Biochemist: The target is the bacterial UPF0047 protein YugU: MFKTFSLQTHRHDEMIDITDELNTWIQAQNIQEGVLFVHSLHTTAGITVNENADPDVQHDMLRRWEAIYPWEDSGDRHYEGNSAAHMKTSTIGVTQALLIQNGALVLGTWQGVYFCEFDGPRHRKFVAHIQAASS

The starting minibinder is: SSELEEIYEILLKQIEEKRLSSATREVLEKLVEELAKKYSEDQLKEFLKNMASSTENAKKFVKSYFKEEGLDIDSKEFQIAVNFFKGAYRDLQ

The predicted pose of the binder on its target:
């Protein structure tokens, strides 16, 4: 099972909860058990699992990632000037492997799956692949 | 029933293990208590499953409570409560 998803990001740095989109697709495939791989197709946007309850968590993560990788650094040589976005993306990664059970992602009460924009706003894509469990 | 009480204690444990503000904790605990008084075990499981099926379902439930209690639907507490009820069914399986 393979699907390409598209989304529009609206801020320079942004975390977008994609959990509902993934679970809707899993349910449409009628998969009860397996593994979902989700992968960003970009070098300046990544995917992570983190808290989806307190919005201050995303605020604090984005603020502290900016403190670690400031947008401006006089040592940067990359012509596009977006080396900070590349660093942030590599820090969180672009791929997550997530378990499926009972027709949904296995997540704790407070967890969500986030598409993380670091050089927006942009039209972005991510892909998902389901390997269903063999009986 | 003893099974309803078990579900109630699981939900309270989820709330307690998160270091929430006193205001947020009180809202969640009150909501869970009211649901446990209102529903049988099977009804509560089905209610929570419905909340987990979409963010819109969870938003409708929490918004109704917040409006009845005069609480701010633009608050951090509202967002935390929505996501709690969206996720609560996950630990009952």
């Amino acid at each position: 099972m393979f699907k390409t998803f598209s989304l529009q990001t609206h801020r320079h740095d942004e975390m977008i909860d994609i959990t509902d989109e993934l679970n809707t697709w899993i349910q449409a495939q009628n998969i009860q058990e397996g593994v979902l791989f989700v992968h960003s197709l970009h070098t300046t946007a990544g995917i992570t699992v983190n808290e989806n309850a307190d919005p201050d968590v995303q605020h604090d993560m984005l603020r502290r990632w900016e403190a670690i990788y400031p947008w401006e650094d006089s040592g940067d040589r990359h012509y596009e000037g977006n080396s900070a976005a590349h660093m942030k993306t590599s820090t969180i990664g672009v791929t997550q492997a997530l378990l499926i059970q009972n027709g949904a992602l296995v997540l704790g009460t407070w967890q969500g799956v986030y598409f993380c924009e670091f050089d927006g706003p942009r039209h972005r894509k991510f892909v998902a692949h389901i390997q269903a469990a063999s009986s | 029933s003893s099974e309803l009480e078990e579900i109630y204690e699981i939900l309270l444990k989820q709330i307690e293990e998160k270091r929430l503000s006193s205001a947020t904790r009180e809202v969640l605990e009150k909501l869970v208590e009211e649901l446990a008084k209102k529903y049988s075990e099977d009804q509560l499981k089905e209610f929570l499953k419905n909340m987990a099926s979409s963010t819109e379902n969870a938003k409708k439930f929490v918004k109704s409570y917040f409006k009845e209690e005069g609480l701010d639907i633009d608050s951090k507490e509202f967002q935390i409560a929505v996501n709690f009820f969206k996720g609560a069914y996950r630990d009952l399986q």

Where do they meet?

Structural biologist: Mainly along binder helix 5, which faces target residues E51 to D56 and the loop from N102 to W110, with D20 nearby. Every structure and outcome here is computed, not measured.

Biochemist: The first step is Q93A, at the binder's tip, where glutamine grazes target N102. A predicted help, hindrance or neither?

Structural biologist: Neither, really. The model cannot place the variant reliably, and we keep the starting design.

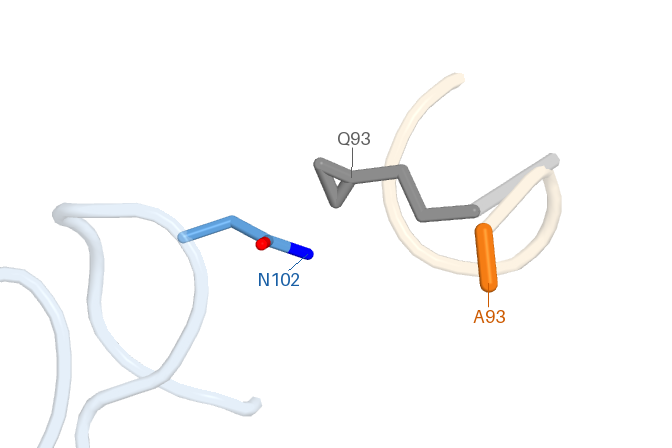
Q93A near target N102, with the old side chain gray, the new one orange and target residues blue. Throughout, dashed lines are the polar contacts of just the one model drawn; only those that persist from model to model count as bonds in the text.

Biochemist: Next come K18A, T55A and D91W. K18 pairs with target E51 and lies against W110, while T55 and D91 hydrogen-bond to target D20 and T109. Tighter, looser or the same?

Structural biologist: Looser, by prediction, with no dependable pose. Losing several polar anchors together may explain it.

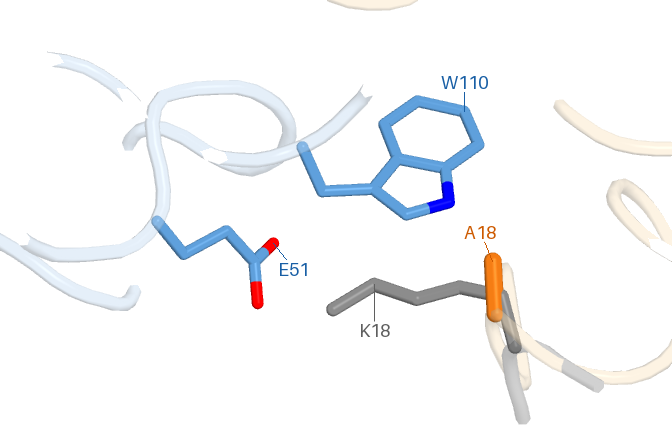
K18A beside target E51 and W110.

Biochemist: Suppose we introduce Q14Y, I80V, G87E and R90D. Q14 and G87 brush target T109, I80 rests on target A53 and D54, and R90 lies along target L107, bonding to the G108 and Q111 backbone. What happens?

Structural biologist: Binding is expected to weaken, and the placement is uncertain. The new carboxylates may suit that loop's backbone oxygens poorly, but no edit is isolated.

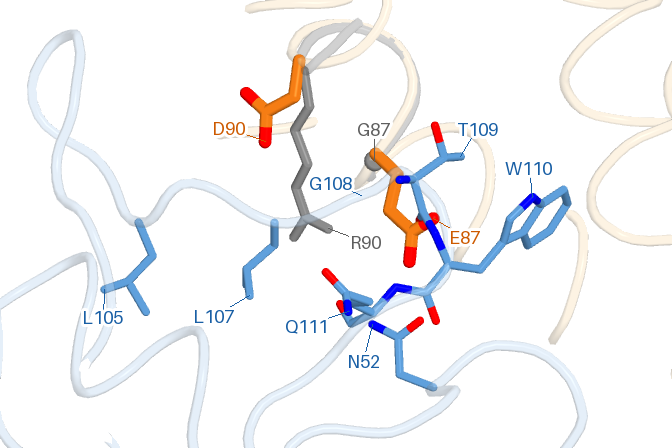
R90D and G87E laid onto the earlier pose, near target L107 to Q111.

Biochemist: Are L20V, K86D and R90S predicted to strengthen or weaken binding? Binder L20 has no steady contact, K86 pairs with target D20, and R90 holds the target loop.

Structural biologist: Predicted to weaken it, without a trustworthy pose. K86D turns attraction into likely repulsion, though the other edits could contribute.

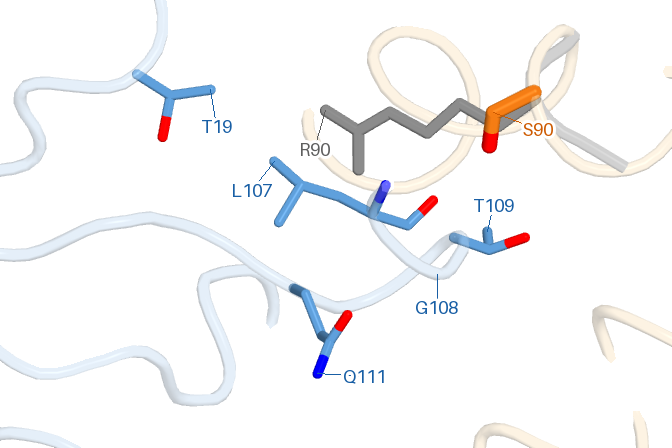
R90S laid onto the earlier pose, near target L107, G108 and Q111.

Biochemist: F84 sits against target T109 and W110. Does binding get worse or better with F84L?

Structural biologist: Worse, the model suggests. The pose is unresolved, but leucine probably covers the tryptophan less well than an aromatic ring does.

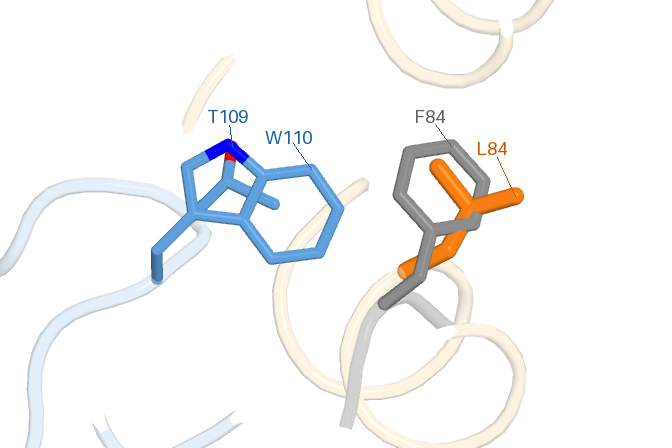
F84L beside target T109 and W110.

Biochemist: Rank R90N with D91Q against the best design so far, still the start. Both original residues hydrogen-bond to the target's G108 to Q111 stretch.

Structural biologist: They look equivalent in the predictions, so nothing is adopted. N90 bonds to the target's L107 backbone, while Q91 only skims the loop. A short amide can apparently stand in for arginine.

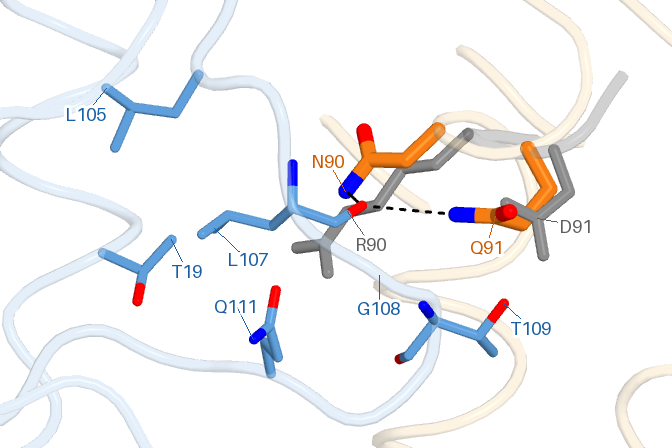
R90N and D91Q along target L107 to T109.

Biochemist: Your verdict on L20G with K76L? Binder L20 has no regular partner, while K76 lies across target D54 to D56, pairing with both aspartates.

Structural biologist: A predicted hindrance, with no reliable pose. Leucine cannot form those salt bridges, and glycine may loosen the binder's loop.

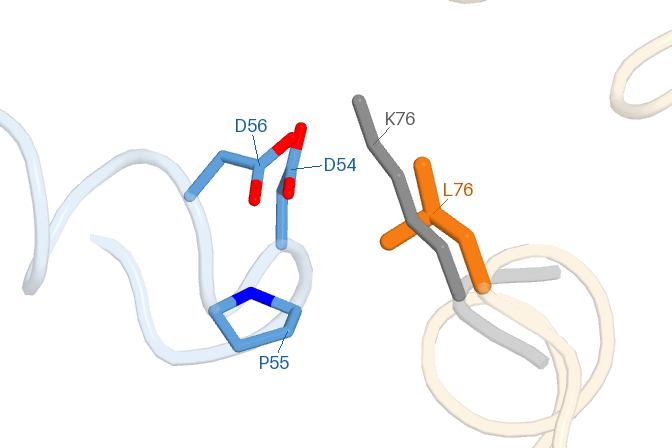
K76L beside target D54, P55 and D56.

Biochemist: Q79 leans on target P55. With Q79Y, is binding tighter, looser or the same?

Structural biologist: The same, as computed. The placement is too uncertain to tell what the ring touches, and the start remains our reference.

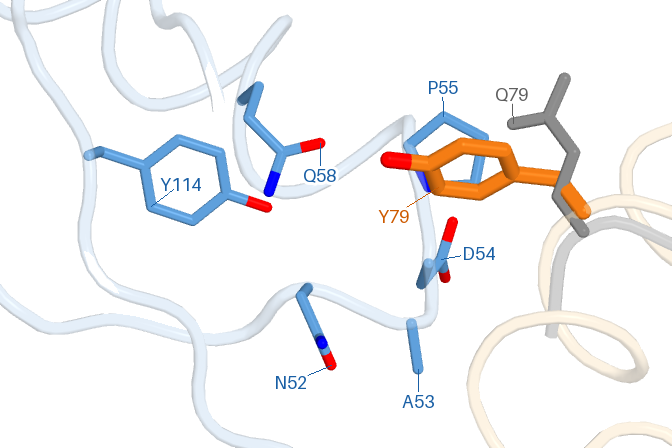
Q79Y near target N52 to P55.

Biochemist: Suppose we make N83T and A88I. N83 touches target N52 and A53, bonding to the N52 backbone, and A88 just reaches target T109.

Structural biologist: Predicted binding improves, so both carry forward. T83 keeps those contacts and adds target W110, while I88 still only grazes T109. Binder I80 also reaches W110 and R90 gains backbone bonds, though K76 and F84 each lose some packing. Better coverage of the tryptophan may be the reason.

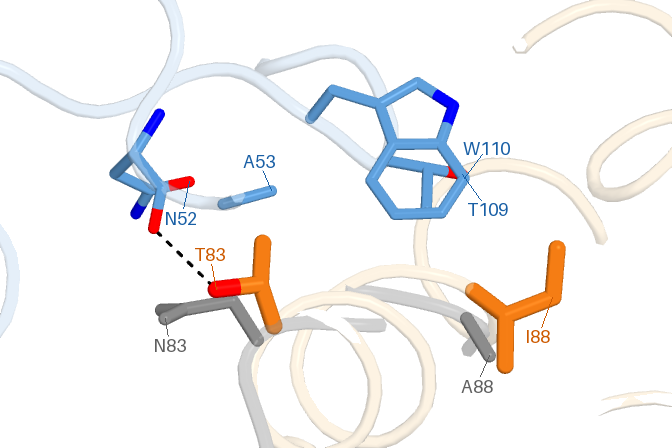
N83T and A88I near target N52, A53, T109 and W110.

Biochemist: On that design, D91 hydrogen-bonds to target T109. Does D91Q alone strengthen or weaken binding?

Structural biologist: It is predicted to strengthen it, and we keep it. Q91 bonds to the target's L107 backbone and binder Q14 picks up T109, although the I80 contact with W110 and an R90 bond to T109 go. An amide can donate hydrogen bonds, unlike a carboxylate, which may help. Its earlier pairing with R90N showed no gain, so context seems to matter.

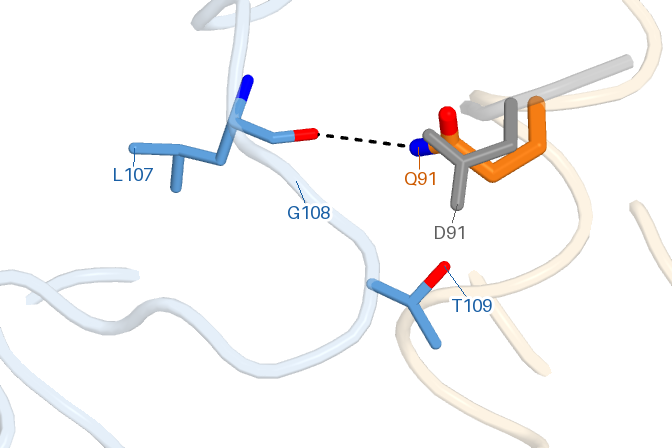
D91Q beside target L107, G108 and T109.

Biochemist: Now A52M, S53L, T83Q and R90N. Binder A52 and S53 have no lasting contacts, T83 meets target N52, A53 and W110, and R90 bonds to the target's L107 and G108 backbone. Worse or better?

Structural biologist: Better, the model expects, and all four stay. On the target, M52 reaches A104 and L53 meets Q27. Q83 bridges N52 to the T109 and Q111 backbone, and N90 bonds to the L105 and L107 backbone. Binder K86 gains target D17 and Q93 bonds to N102, while Q91 loses its bond. The broader footprint probably helps, but the credit cannot be divided.

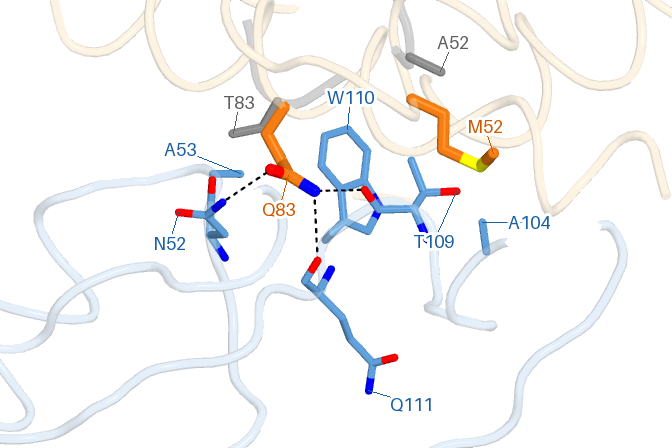
T83Q and A52M with target N52, A104 and T109 to Q111.

Biochemist: Rank E5K, L35F and K49R against the best design so far. E5 and L35 make no steady target contact, and K49 brushes target N102.

Structural biologist: The variant appears stronger in the model and takes over. R49 bonds to the target's N102 backbone, and I88 settles against T109. Arginine's reach may help, though K5 and F35, still without partners, could act indirectly.

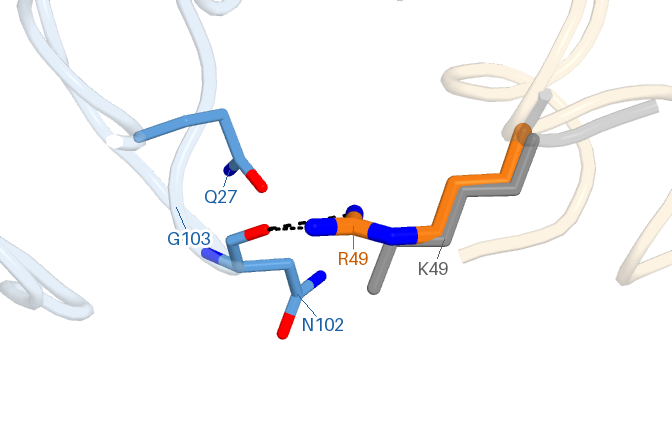
K49R near target Q27, N102 and G103.

Biochemist: What about Q14N, A23S, L53S and Q83K? Q14 bonds to target T109, A23 has no partner, L53 rests on target N23 and Q27, and Q83 bridges the two target loops. Help or hindrance?

Structural biologist: A large predicted hindrance. N14 and K83 keep their predecessors' contacts, and S23 gains none. S53 lets go of the target, R49 and M52 lose their holds, and T55 loses a backbone bond. Helix 3 may have lost its support, or lysine's charge may be costly between the loops.

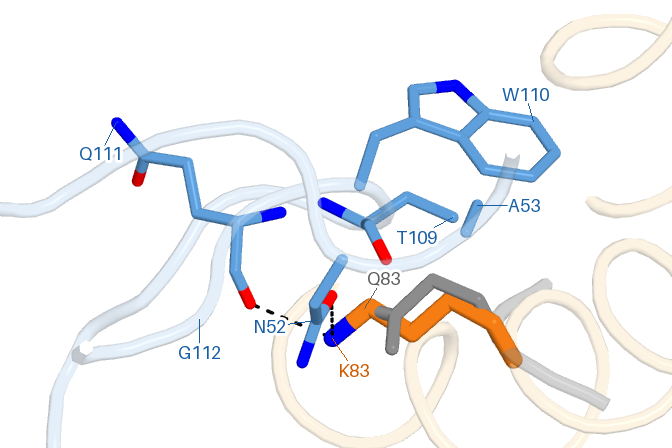
Q83K among target N52, A53 and T109 to Q111.

Biochemist: Then K76Y with I80V. K76 pairs with target D54 and D56, and I80 covers target A53 and D54. Tighter or looser?

Structural biologist: Looser, as modelled. Y76 merely touches target D54, V80 contacts W110 instead, and binder L53 loses target N23. As with K76L, the missing charge is a plausible cause, though neither edit is tested alone.

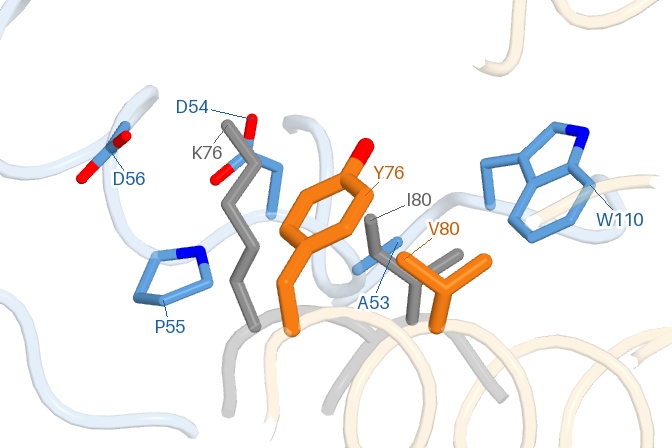
K76Y and I80V near target A53 to D56 and W110.

Biochemist: Suppose binder A23, in helix 2 and without a target partner, is changed by A23E.

Structural biologist: Little change is predicted, so we leave it out. Glutamate finds no partner either, presumably being too far away.

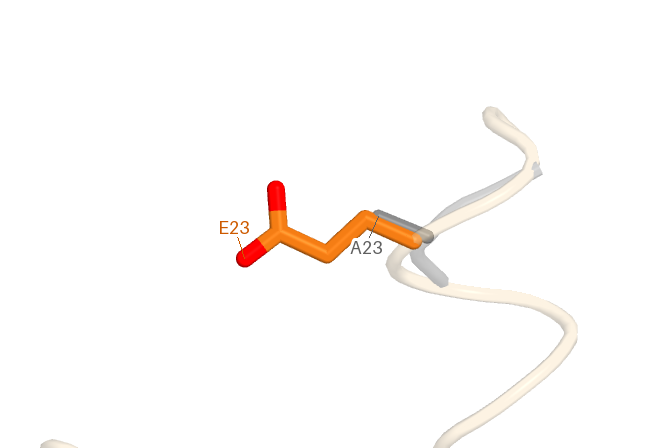
A23E, with no target residue close enough to draw.

Biochemist: Do Q79N and V82T strengthen or weaken binding? Q79 rests on target P55, and V82 has no steady contact.

Structural biologist: Neither; predicted binding stays about level, and they are not kept. N79 still meets P55, which may be enough, and T82 adds no contact. Binder K86 loses target D17 at no evident cost.

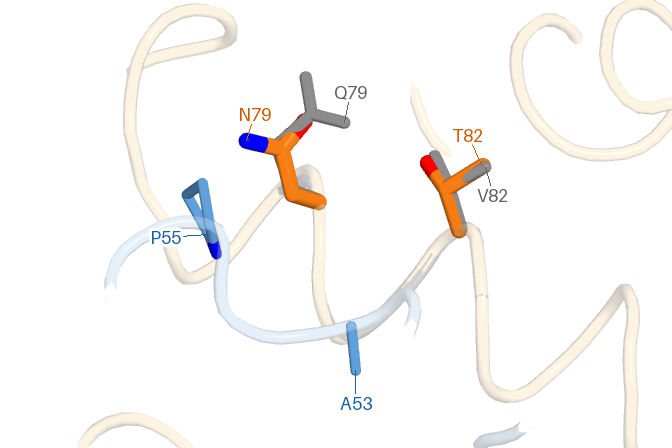
Q79N and V82T near target A53 and P55.

Biochemist: Which design is best overall?

Structural biologist: The one completed by E5K, L35F and K49R, which also carries A52M, S53L, N83Q, A88I, R90N and D91Q. Its predicted binding is far better than the start's, and its modelled interface is confident.

Its sequence is: SSELKEIYEILLKQIEEKRLSSATREVLEKLVEEFAKKYSEDQLKEFLRNMMLSTENAKKFVKSYFKEEGLDIDSKEFQIAVQFFKGIYNQLQ

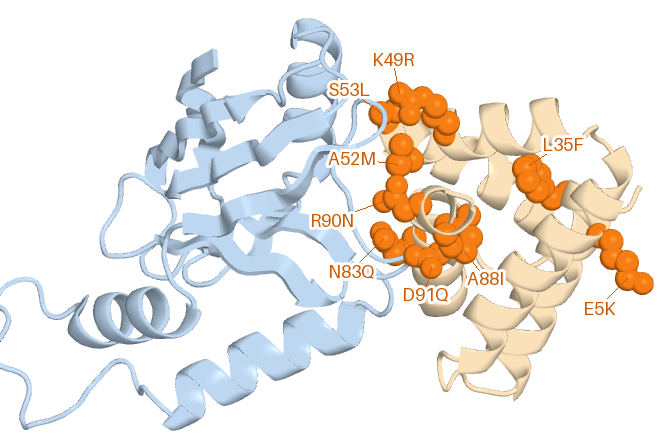
The final complex, target pale blue and binder pale orange, with side chains changed from the start as orange spheres.

Biochemist: So what does this target want?

Structural biologist: The predictions favor lysines at binder 76 and 86, facing the target's aspartates, and at 18, facing E51. They favor phenylalanine at 84 against target W110, with isoleucines at 80 and 88. Neutral amides suit 83, 90 and 91, with Q83 and N90 bonding to the target's loop backbone. On helix 3, R49, M52 and L53 extend the interface to target N102, A104 and Q27. Binder positions 23 and 79 look tolerant.

The models argue against shrinking F84 to leucine and, less certainly because those edits come in groups, against removing the lysines' charges, putting acids at 86, 87 or 90, or trimming L53.